Minibinder variants against a Variovorax GNAT-family acetyltransferase

Target acetyltransferase: MDLEIRAAVDSDFEFALDAKRQALGPYVAARWGWDDNFQRNLHRSRWRERPWSIILKSSMPVGTIATWKVDGHLRIGEFYVLPAFQRCGIGSAVLRQVLGHADQDSEVVRLEHLKWNPVGALYGRHGFVEENANDTHYFLARHPVALQQ

Starting 75-residue minibinder: MEVDFEELLRVAKAYAAARGRSRRARKAVVKVLKKYGVDMTEEELVSILKGAKDPLDLEEMLMYYIQGARREAAR

Predicted complex (target, then binder):
Amino acid sequence: MDLEIRAAVDSDFEFALDAKRQALGPYVAARWGWDDNFQRNLHRSRWRERPWSIILKSSMPVGTIATWKVDGHLRIGEFYVLPAFQRCGIGSAVLRQVLGHADQDSEVVRLEHLKWNPVGALYGRHGFVEENANDTHYFLARHPVALQQ
Amino acid sequence: MEVDFEELLRVAKAYAAARGRSRRARKAVVKVLKKYGVDMTEEELVSILKGAKDPLDLEEMLMYYIQGARREAAR
């Protein structure tokens, strides 16, 4: 798979918002609606506060991801793949890369997702298990595995 | 009714930064929402943040609920 992950630059702002709108937007809309101006303003805040990266397939932007360390573990957030590319194994390939690096550092990886978002199946296949839940989210953790390499 | 997004974001950030443990920050959220015609209770705010650990994720959850509640109140 010709997959690249690069740090985002300011000109990626609109792509990243669009990726969120397409990949997450339907699930946010189902519970809370989607007000595009409200969501753009929220994205502007997140843009400054998260370490966004762009996922590219054959040099074409197809998604986003952010990873950062929090006391004692690694967080994954802003993980959106455009719907047109979701059945291409991109999500699994990105996760394998992130989790492989986490294993090298013996880091627990944590994330959360909306309960009605089918992305939970992807995380389950990669060893994430439910650690907690509230009315709208599952909170998942994936414990590092010992590397044979 | 027009809502000052930055005012909403500021009170949501303060409450999320306290991880839902600041009664003062929670009351500030309630007060700002009530100013814009949104009745969200302190109990609801405590419930929203249950289980979440990262302040920026807590903030985003709050903002989703605020968006939803504000749209309902804009009738």
């Amino acid at each position: 798979m010709d997959l690249e992950i690069r740090a985002a630059v300011d000109s990626d702002f609109e792509f990243a918002l669009d990726a969120k709108r397409q990949a997450l937007g339907p699930y946010v809309a189902a519970r809370w609606g989607w007000d595009d101006n409200f969501q753009r303003n929220l994205h502007r805040s997140r843009w400054r506060e998260r370490p966004w990266s762009i996922i590219l397939k054959s040099s074409m932007p197809v998604g986003t991801i952010a990873t950062w360390k929090v006391d004692g573990h690694l967080r994954i957030g802003e993980f959106y793949v455009l719907p047109a590319f979701q059945r291409c194994g991109i999500g699994s390939a990105v996760l394998r890369q992130v989790l492989g690096h986490a294993d090298q550092d013996s880091e627990v990886v944590r994330l959360e997702h909306l309960k009605w978002n089918p992305v939970g199946a992807l995380y389950g296949r990669h060893g994430f298990v439910e650690e907690n839940a509230n009315d709208t989210h599952y909170f998942l953790a994936r414990h590092p595995v010992a590397l044979q390499q | 009714m027009e809502v000052d997004f930055e005012e909403l974001l500021r009170v949501a950030k303060a409450y999320a930064a306290a991880r839902g443990r600041s009664r003062r920050a929670r009351k500030a959220v309630v007060k700002v929402l009530k100013k814009y015609g949104v009745d969200m209770t302190e109990e609801e705010l405590v419930s929203i943040l249950k289980g979440a650990k990262d302040p920026l994720d807590l903030e985003e959850m709050l903002m989703y609920y605020i968006q939803g509640a504000r749209r309902e109140a804009a009738r």

The site on the target combined nonpolar surfaces (Val28 and Trp32, Phe38 and Leu42, and Phe139 beside His137) with a charged region that included Lys20, Arg46, Glu49, Arg50, Arg75 and Glu112. The binder met it mainly through helix 4 and the preceding loop. All structures and outcomes here were computed, and none was measured in an experiment.

1. When L9Y and D57P were modeled, the complex was about as stable as before, and the starting design remained the incumbent. In binder helix 4, Asp57 had formed salt bridges with target Arg50 and Arg75 while lying near the like-charged Glu112. Proline simply rested against Arg75 and Glu112, so lost attraction may have offset relieved repulsion. Binder Tyr9 found no lasting partner.

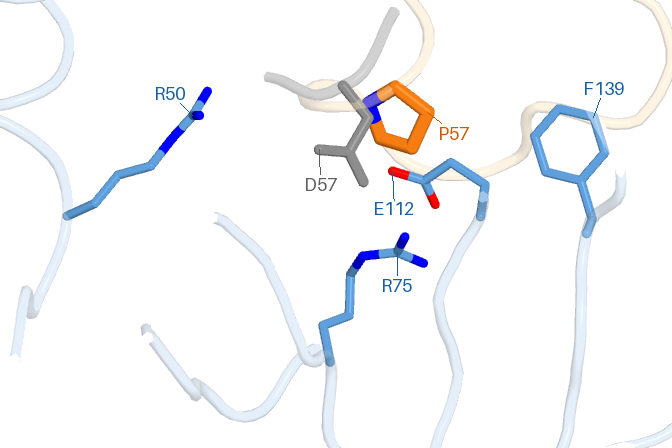
D57P is shown with the old side chain gray, the new one orange, and target Arg50, Arg75, Glu112 and Phe139 blue. In every panel, a dashed line is a polar contact in that particular model; the discussion ignores those that don't recur across predictions.

2. For the binder in complex with the target, K13L with E60D was predicted to be affinity-neutral. Leu13, in binder helix 1, gave up lysine's salt bridge to target Glu49 but removed a positive charge near Arg46. In helix 4, the shorter Asp60 paired with target Arg46 instead of Lys20, apparently an even trade.

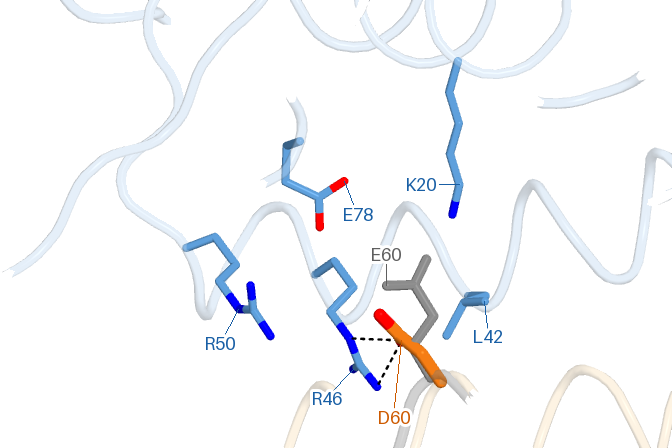
E60D is shown with target Lys20, Arg46, Arg50 and Glu78.

3. The binder was altered by M63N, and its predicted grip loosened greatly. Met63, in binder helix 4, had lain against target Phe38 and Leu42. The variant could not be placed reliably, so its contacts were unknown. The starting interface may have had too little support elsewhere to tolerate a shorter, polar side chain here.

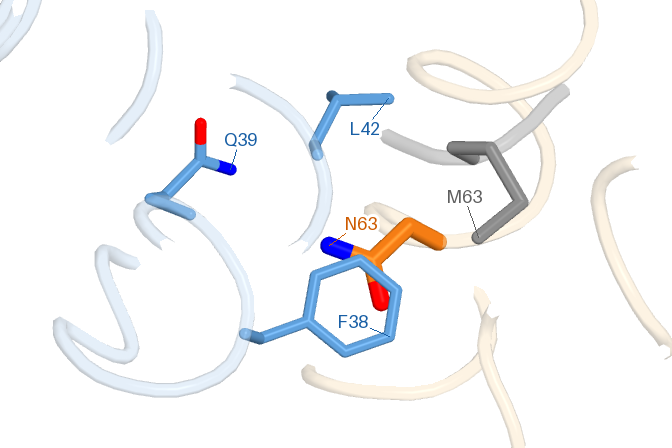
M63N is laid onto the earlier pose, beside target Phe38, Gln39 and Leu42.

4. In silico, the affinity of the variant with M63N and Y64F fell far below the incumbent's. Binder Tyr64 had leaned on target Val28 and Trp32, and phenylalanine kept its ring without the hydroxyl. Again no dependable binding mode emerged. Since M63N alone had done similar damage, the effect of Y64F could not be read.

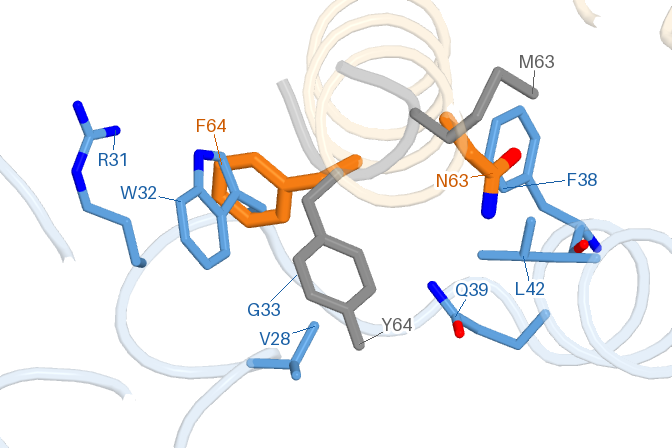
Y64F and M63N are laid onto the earlier pose, near target Val28, Trp32, Phe38 and Leu42.

5. If E60D and R71E went ahead, the prediction was that the incumbent would be roughly matched. Binder Asp60 exchanged target Lys20 for salt bridges with Arg46 and Arg50. Late in helix 4, Arg71 had only grazed the target from Trp32 to Asp35, and glutamate put a like charge near Asp35. The effects may have cancelled, or both may have been small.

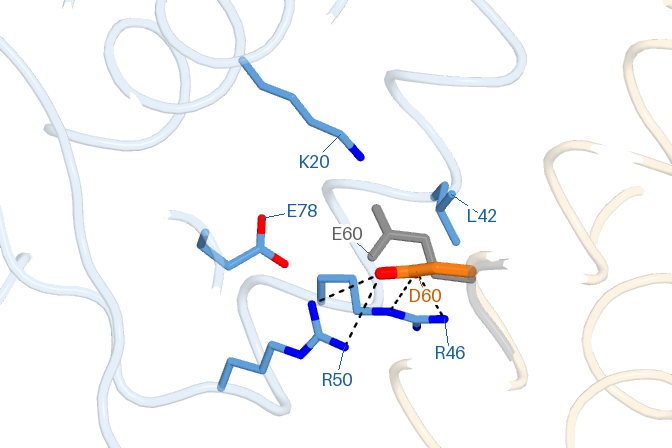
E60D is shown among target Lys20, Leu42, Arg46, Arg50 and Glu78.

6. The binder bearing E59Q and M63D was predicted to stick far worse than the incumbent. Gln59 removed the charge that had paired with target Arg46, while Asp63 put an acid where methionine had covered target Phe38 and Leu42. Burying that charge would probably be costly, but the variant's position was too uncertain to apportion blame.

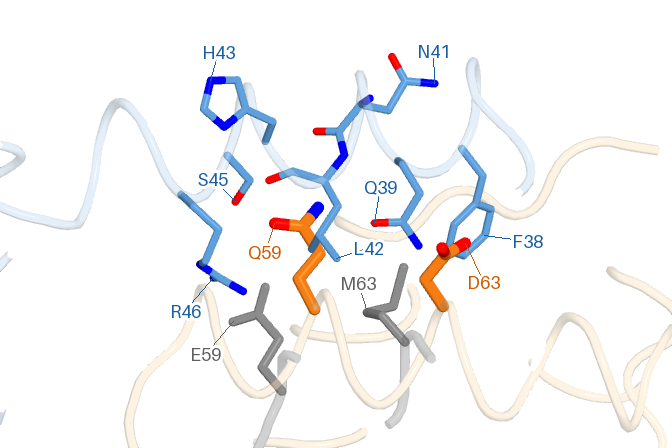
E59Q and M63D are laid onto the earlier pose, near target Phe38, Leu42 and Arg46.

7. When K50H was modeled, the stability of the complex was essentially unaffected. This binder loop residue made a backbone hydrogen bond with target Asn134 as either lysine or histidine, which may explain the tolerance. A new salt bridge from binder Arg70 to target Asp35 brought no evident benefit.

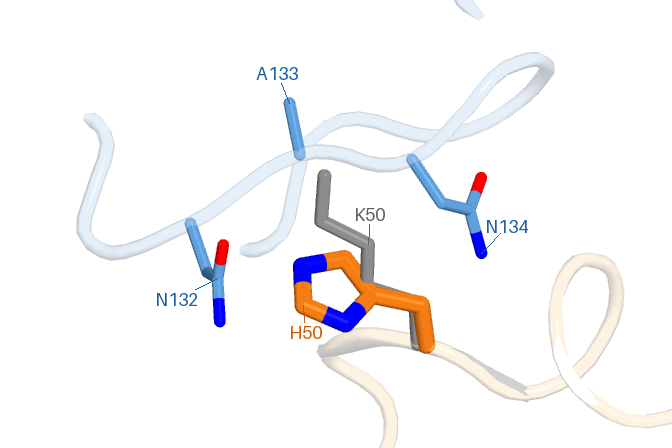
K50H is shown with target Asn132, Ala133 and Asn134.

8. The pairing of I48V and D57L was predicted to enhance affinity, and this variant became the incumbent. Val48, in binder helix 3, kept the backbone hydrogen bond with target Asn134. Leu57 surrendered aspartate's salt bridges to target Arg50 and Arg75 and settled against Glu112 and Phe139. Nonpolar contact without repulsion from Glu112 plausibly helped, although the two swaps were not separated. Elsewhere, binder Asp54 took up target Arg50, and binder Arg71 reached the backbone of target Ala29.

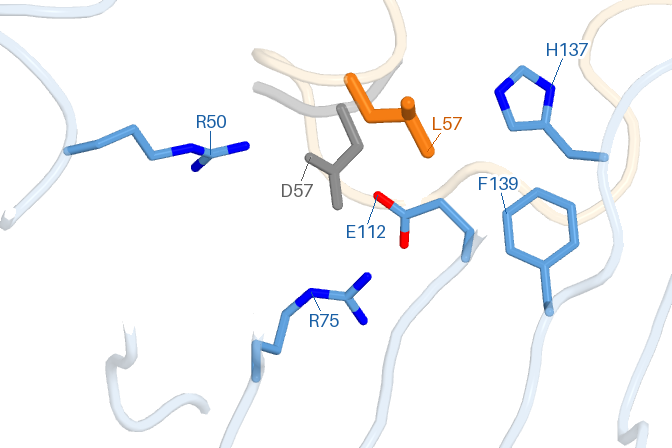
D57L is shown with target Arg50, Arg75, Glu112 and Phe139.

9. The new incumbent was altered by L57V and Y64I, and its modeled grip became much looser. Binder Val57 still touched target Glu112 but missed Phe139, while binder Ile64 kept target Trp32 but missed Val28. Binder Arg71 also lost its hydrogen bonds to the target backbone. Both replacements were smaller and beta-branched, so reduced reach or a less stable helix could have been responsible.

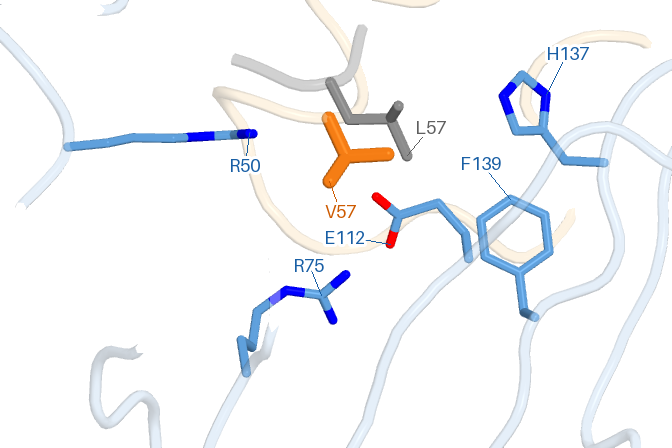
L57V is shown with target Arg75, Glu112, His137 and Phe139.

10. In silico, the I66V variant's affinity was on par with the incumbent's, and the swap was not kept. Valine in binder helix 4 met target Phe38 as isoleucine had, suggesting that the extra carbon contributed little.

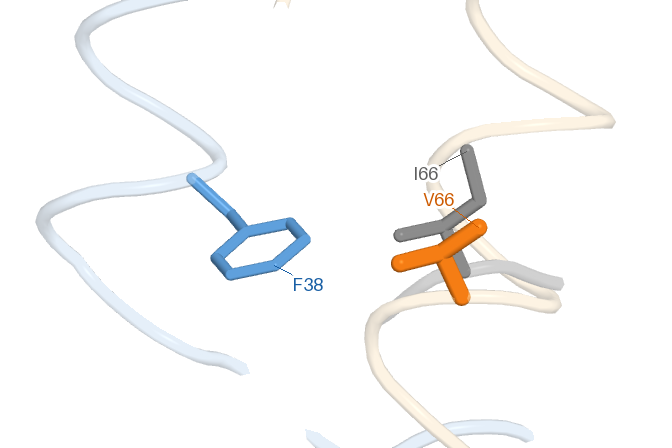
I66V is shown beside target Phe38.

11. If A52F went ahead, the incumbent was expected to be outperformed, and so the swap was carried forward. Ala52, in the binder loop, had touched only target Phe139, whereas phenylalanine spread across Asn134, His137 and Phe139. Broader coverage of this partly aromatic surface probably outweighed losses elsewhere, including the backbone hydrogen bond between binder Val48 and target Asn134.

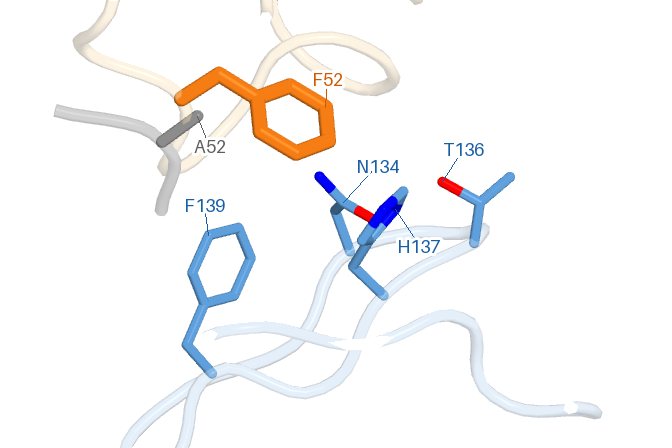
A52F is shown with target Asn134, Thr136, His137 and Phe139.

12. The binder bearing R71A was predicted to stick less well than the new incumbent. Binder Arg71 had donated hydrogen bonds to the backbone of target Ala29 and Ala30, and alanine made no persistent contact. The long, positive side chain seemed to tether the far end of helix 4 to carbonyls near the end of a target helix.

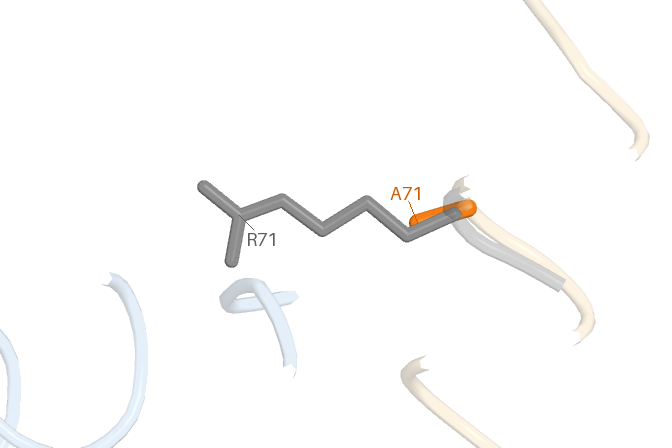
R71A is shown with the old binder laid onto the new pose and no target residue near enough to draw.

13. When L56H and Y64A were modeled, the complex was destabilized. Binder Leu56 had nestled against target Leu42, Ser45 and Arg46; histidine lost Ser45 but added a hydrogen bond to Glu49. Binder Ala64 retained target Trp32 but lacked tyrosine's contact with Val28 and its hydrogen bond to Gln39. Removing the ring was a plausible cause, though L56H could have contributed.

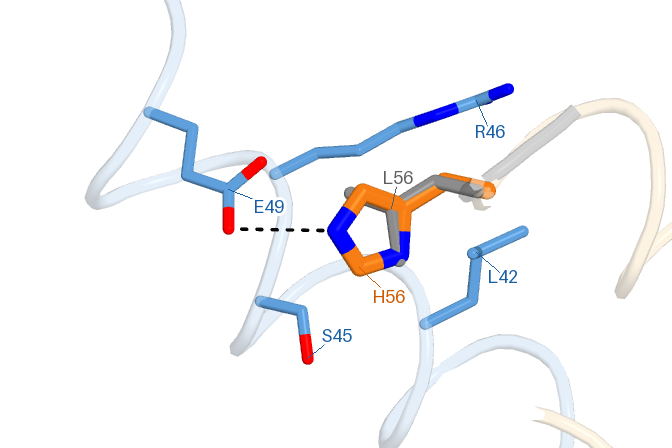
L56H is shown with target Leu42, Ser45, Arg46 and Glu49.

14. For the binder in complex with the target, Q67Y was computed to be an affinity-reducing swap. Gln67, in binder helix 4, had touched target Trp32 and Asp35 and hydrogen-bonded to the backbone of Gly33. Tyrosine covered more of the target, including Trp34 and Phe38, but lost that bond. A well-placed amide appeared to matter more here than added bulk.

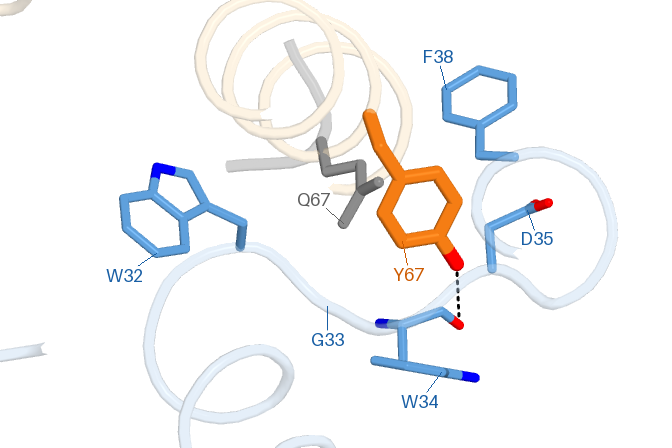
Q67Y is shown with target Trp32, Gly33, Trp34, Asp35 and Phe38.

15. The binder was altered by L57D and M63N, and its predicted grip stayed about as it was. In place of leucine's contact with target Glu112, binder Asp57 formed salt bridges with Arg46, Arg50 and Arg75, despite the nearby acid. Binder Asn63 kept methionine's contact with target Phe38 and hydrogen-bonded to Asp35. This variant, which was not kept, differed from variant 3 only by Val48 and Phe52, so those binder residues apparently made Asn63 tolerable.

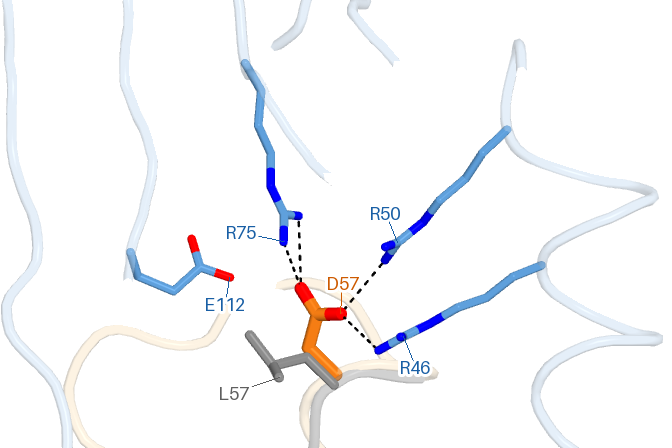
L57D is shown with target Arg46, Arg50, Arg75 and Glu112.

16. In silico, the L57E variant's affinity was level with the incumbent's, and leucine stayed. Binder Glu57 gained salt bridges to target Arg50 and Arg75 but set a negative charge beside Glu112, where leucine had rested. This mixed patch seemed to accept either nonpolar contact or charge pairing.

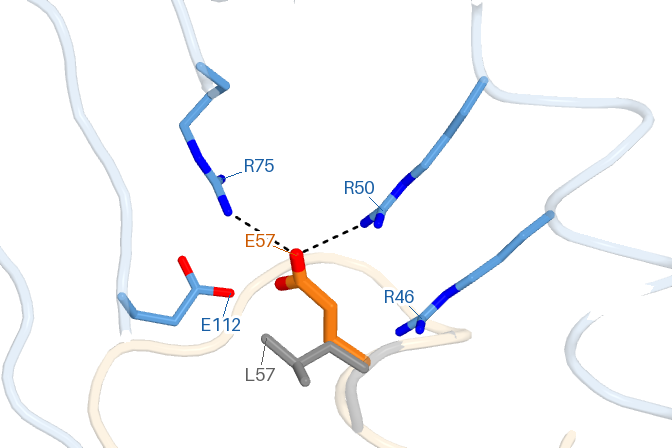
L57E is shown with target Arg46, Arg50, Arg75 and Glu112.

17. If L57E and E60I went ahead, the incumbent was predicted to remain by far the better binder. Binder Glu60 had paired with target Lys20 and Arg46 while lying against Phe38 and Leu42. In the variant the binder shifted, leaving Ile60 against target Glu112, and Glu57 paired with target Arg75 but near Glu131. Because L57E alone was neutral, losing the acid at position 60 was the likely cause.

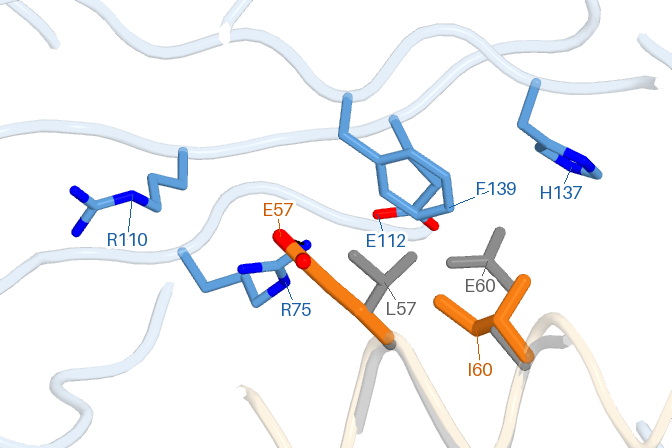
E60I and L57E are shown with the old binder laid onto the new pose, near target Arg75, Glu112 and Phe139.

The best design overall was variant 11, which carried I48V, A52F and D57L and was predicted to bind far better than the start.

Final sequence: MEVDFEELLRVAKAYAAARGRSRRARKAVVKVLKKYGVDMTEEELVSVLKGFKDPLLLEEMLMYYIQGARREAAR

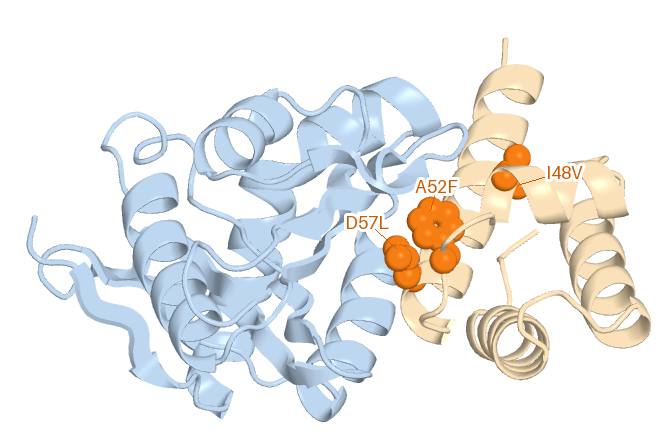
The whole final complex is shown with the target pale blue, the binder pale orange, and side chains that differ from the start as orange spheres.

The predictions favored an interface carried by binder helix 4 and the preceding loop. The clearest preferences were an aromatic ring at position 52 against target His137 and Phe139, glutamine at 67 for the backbone of target Gly33, and arginine at 71 for the backbone of target Ala29 and Ala30. Combined swaps pointed to an acid at 60 facing target Lys20 or Arg46 and, less firmly, to a large aromatic at 64 spanning target Val28 and Trp32.

Binder position 57 accepted leucine or an acid once Val48 and Phe52 were present, and positions 50 and 66 tolerated swaps that preserved their contacts. Methionine at 63, against target Phe38, was the safer choice, since asparagine was tolerated only in the improved background. The predictions argued against a nonpolar residue at 60, smaller aliphatic side chains at 64, trading the hydrogen bond at 67 for bulk, and trimming away the arginine at 71.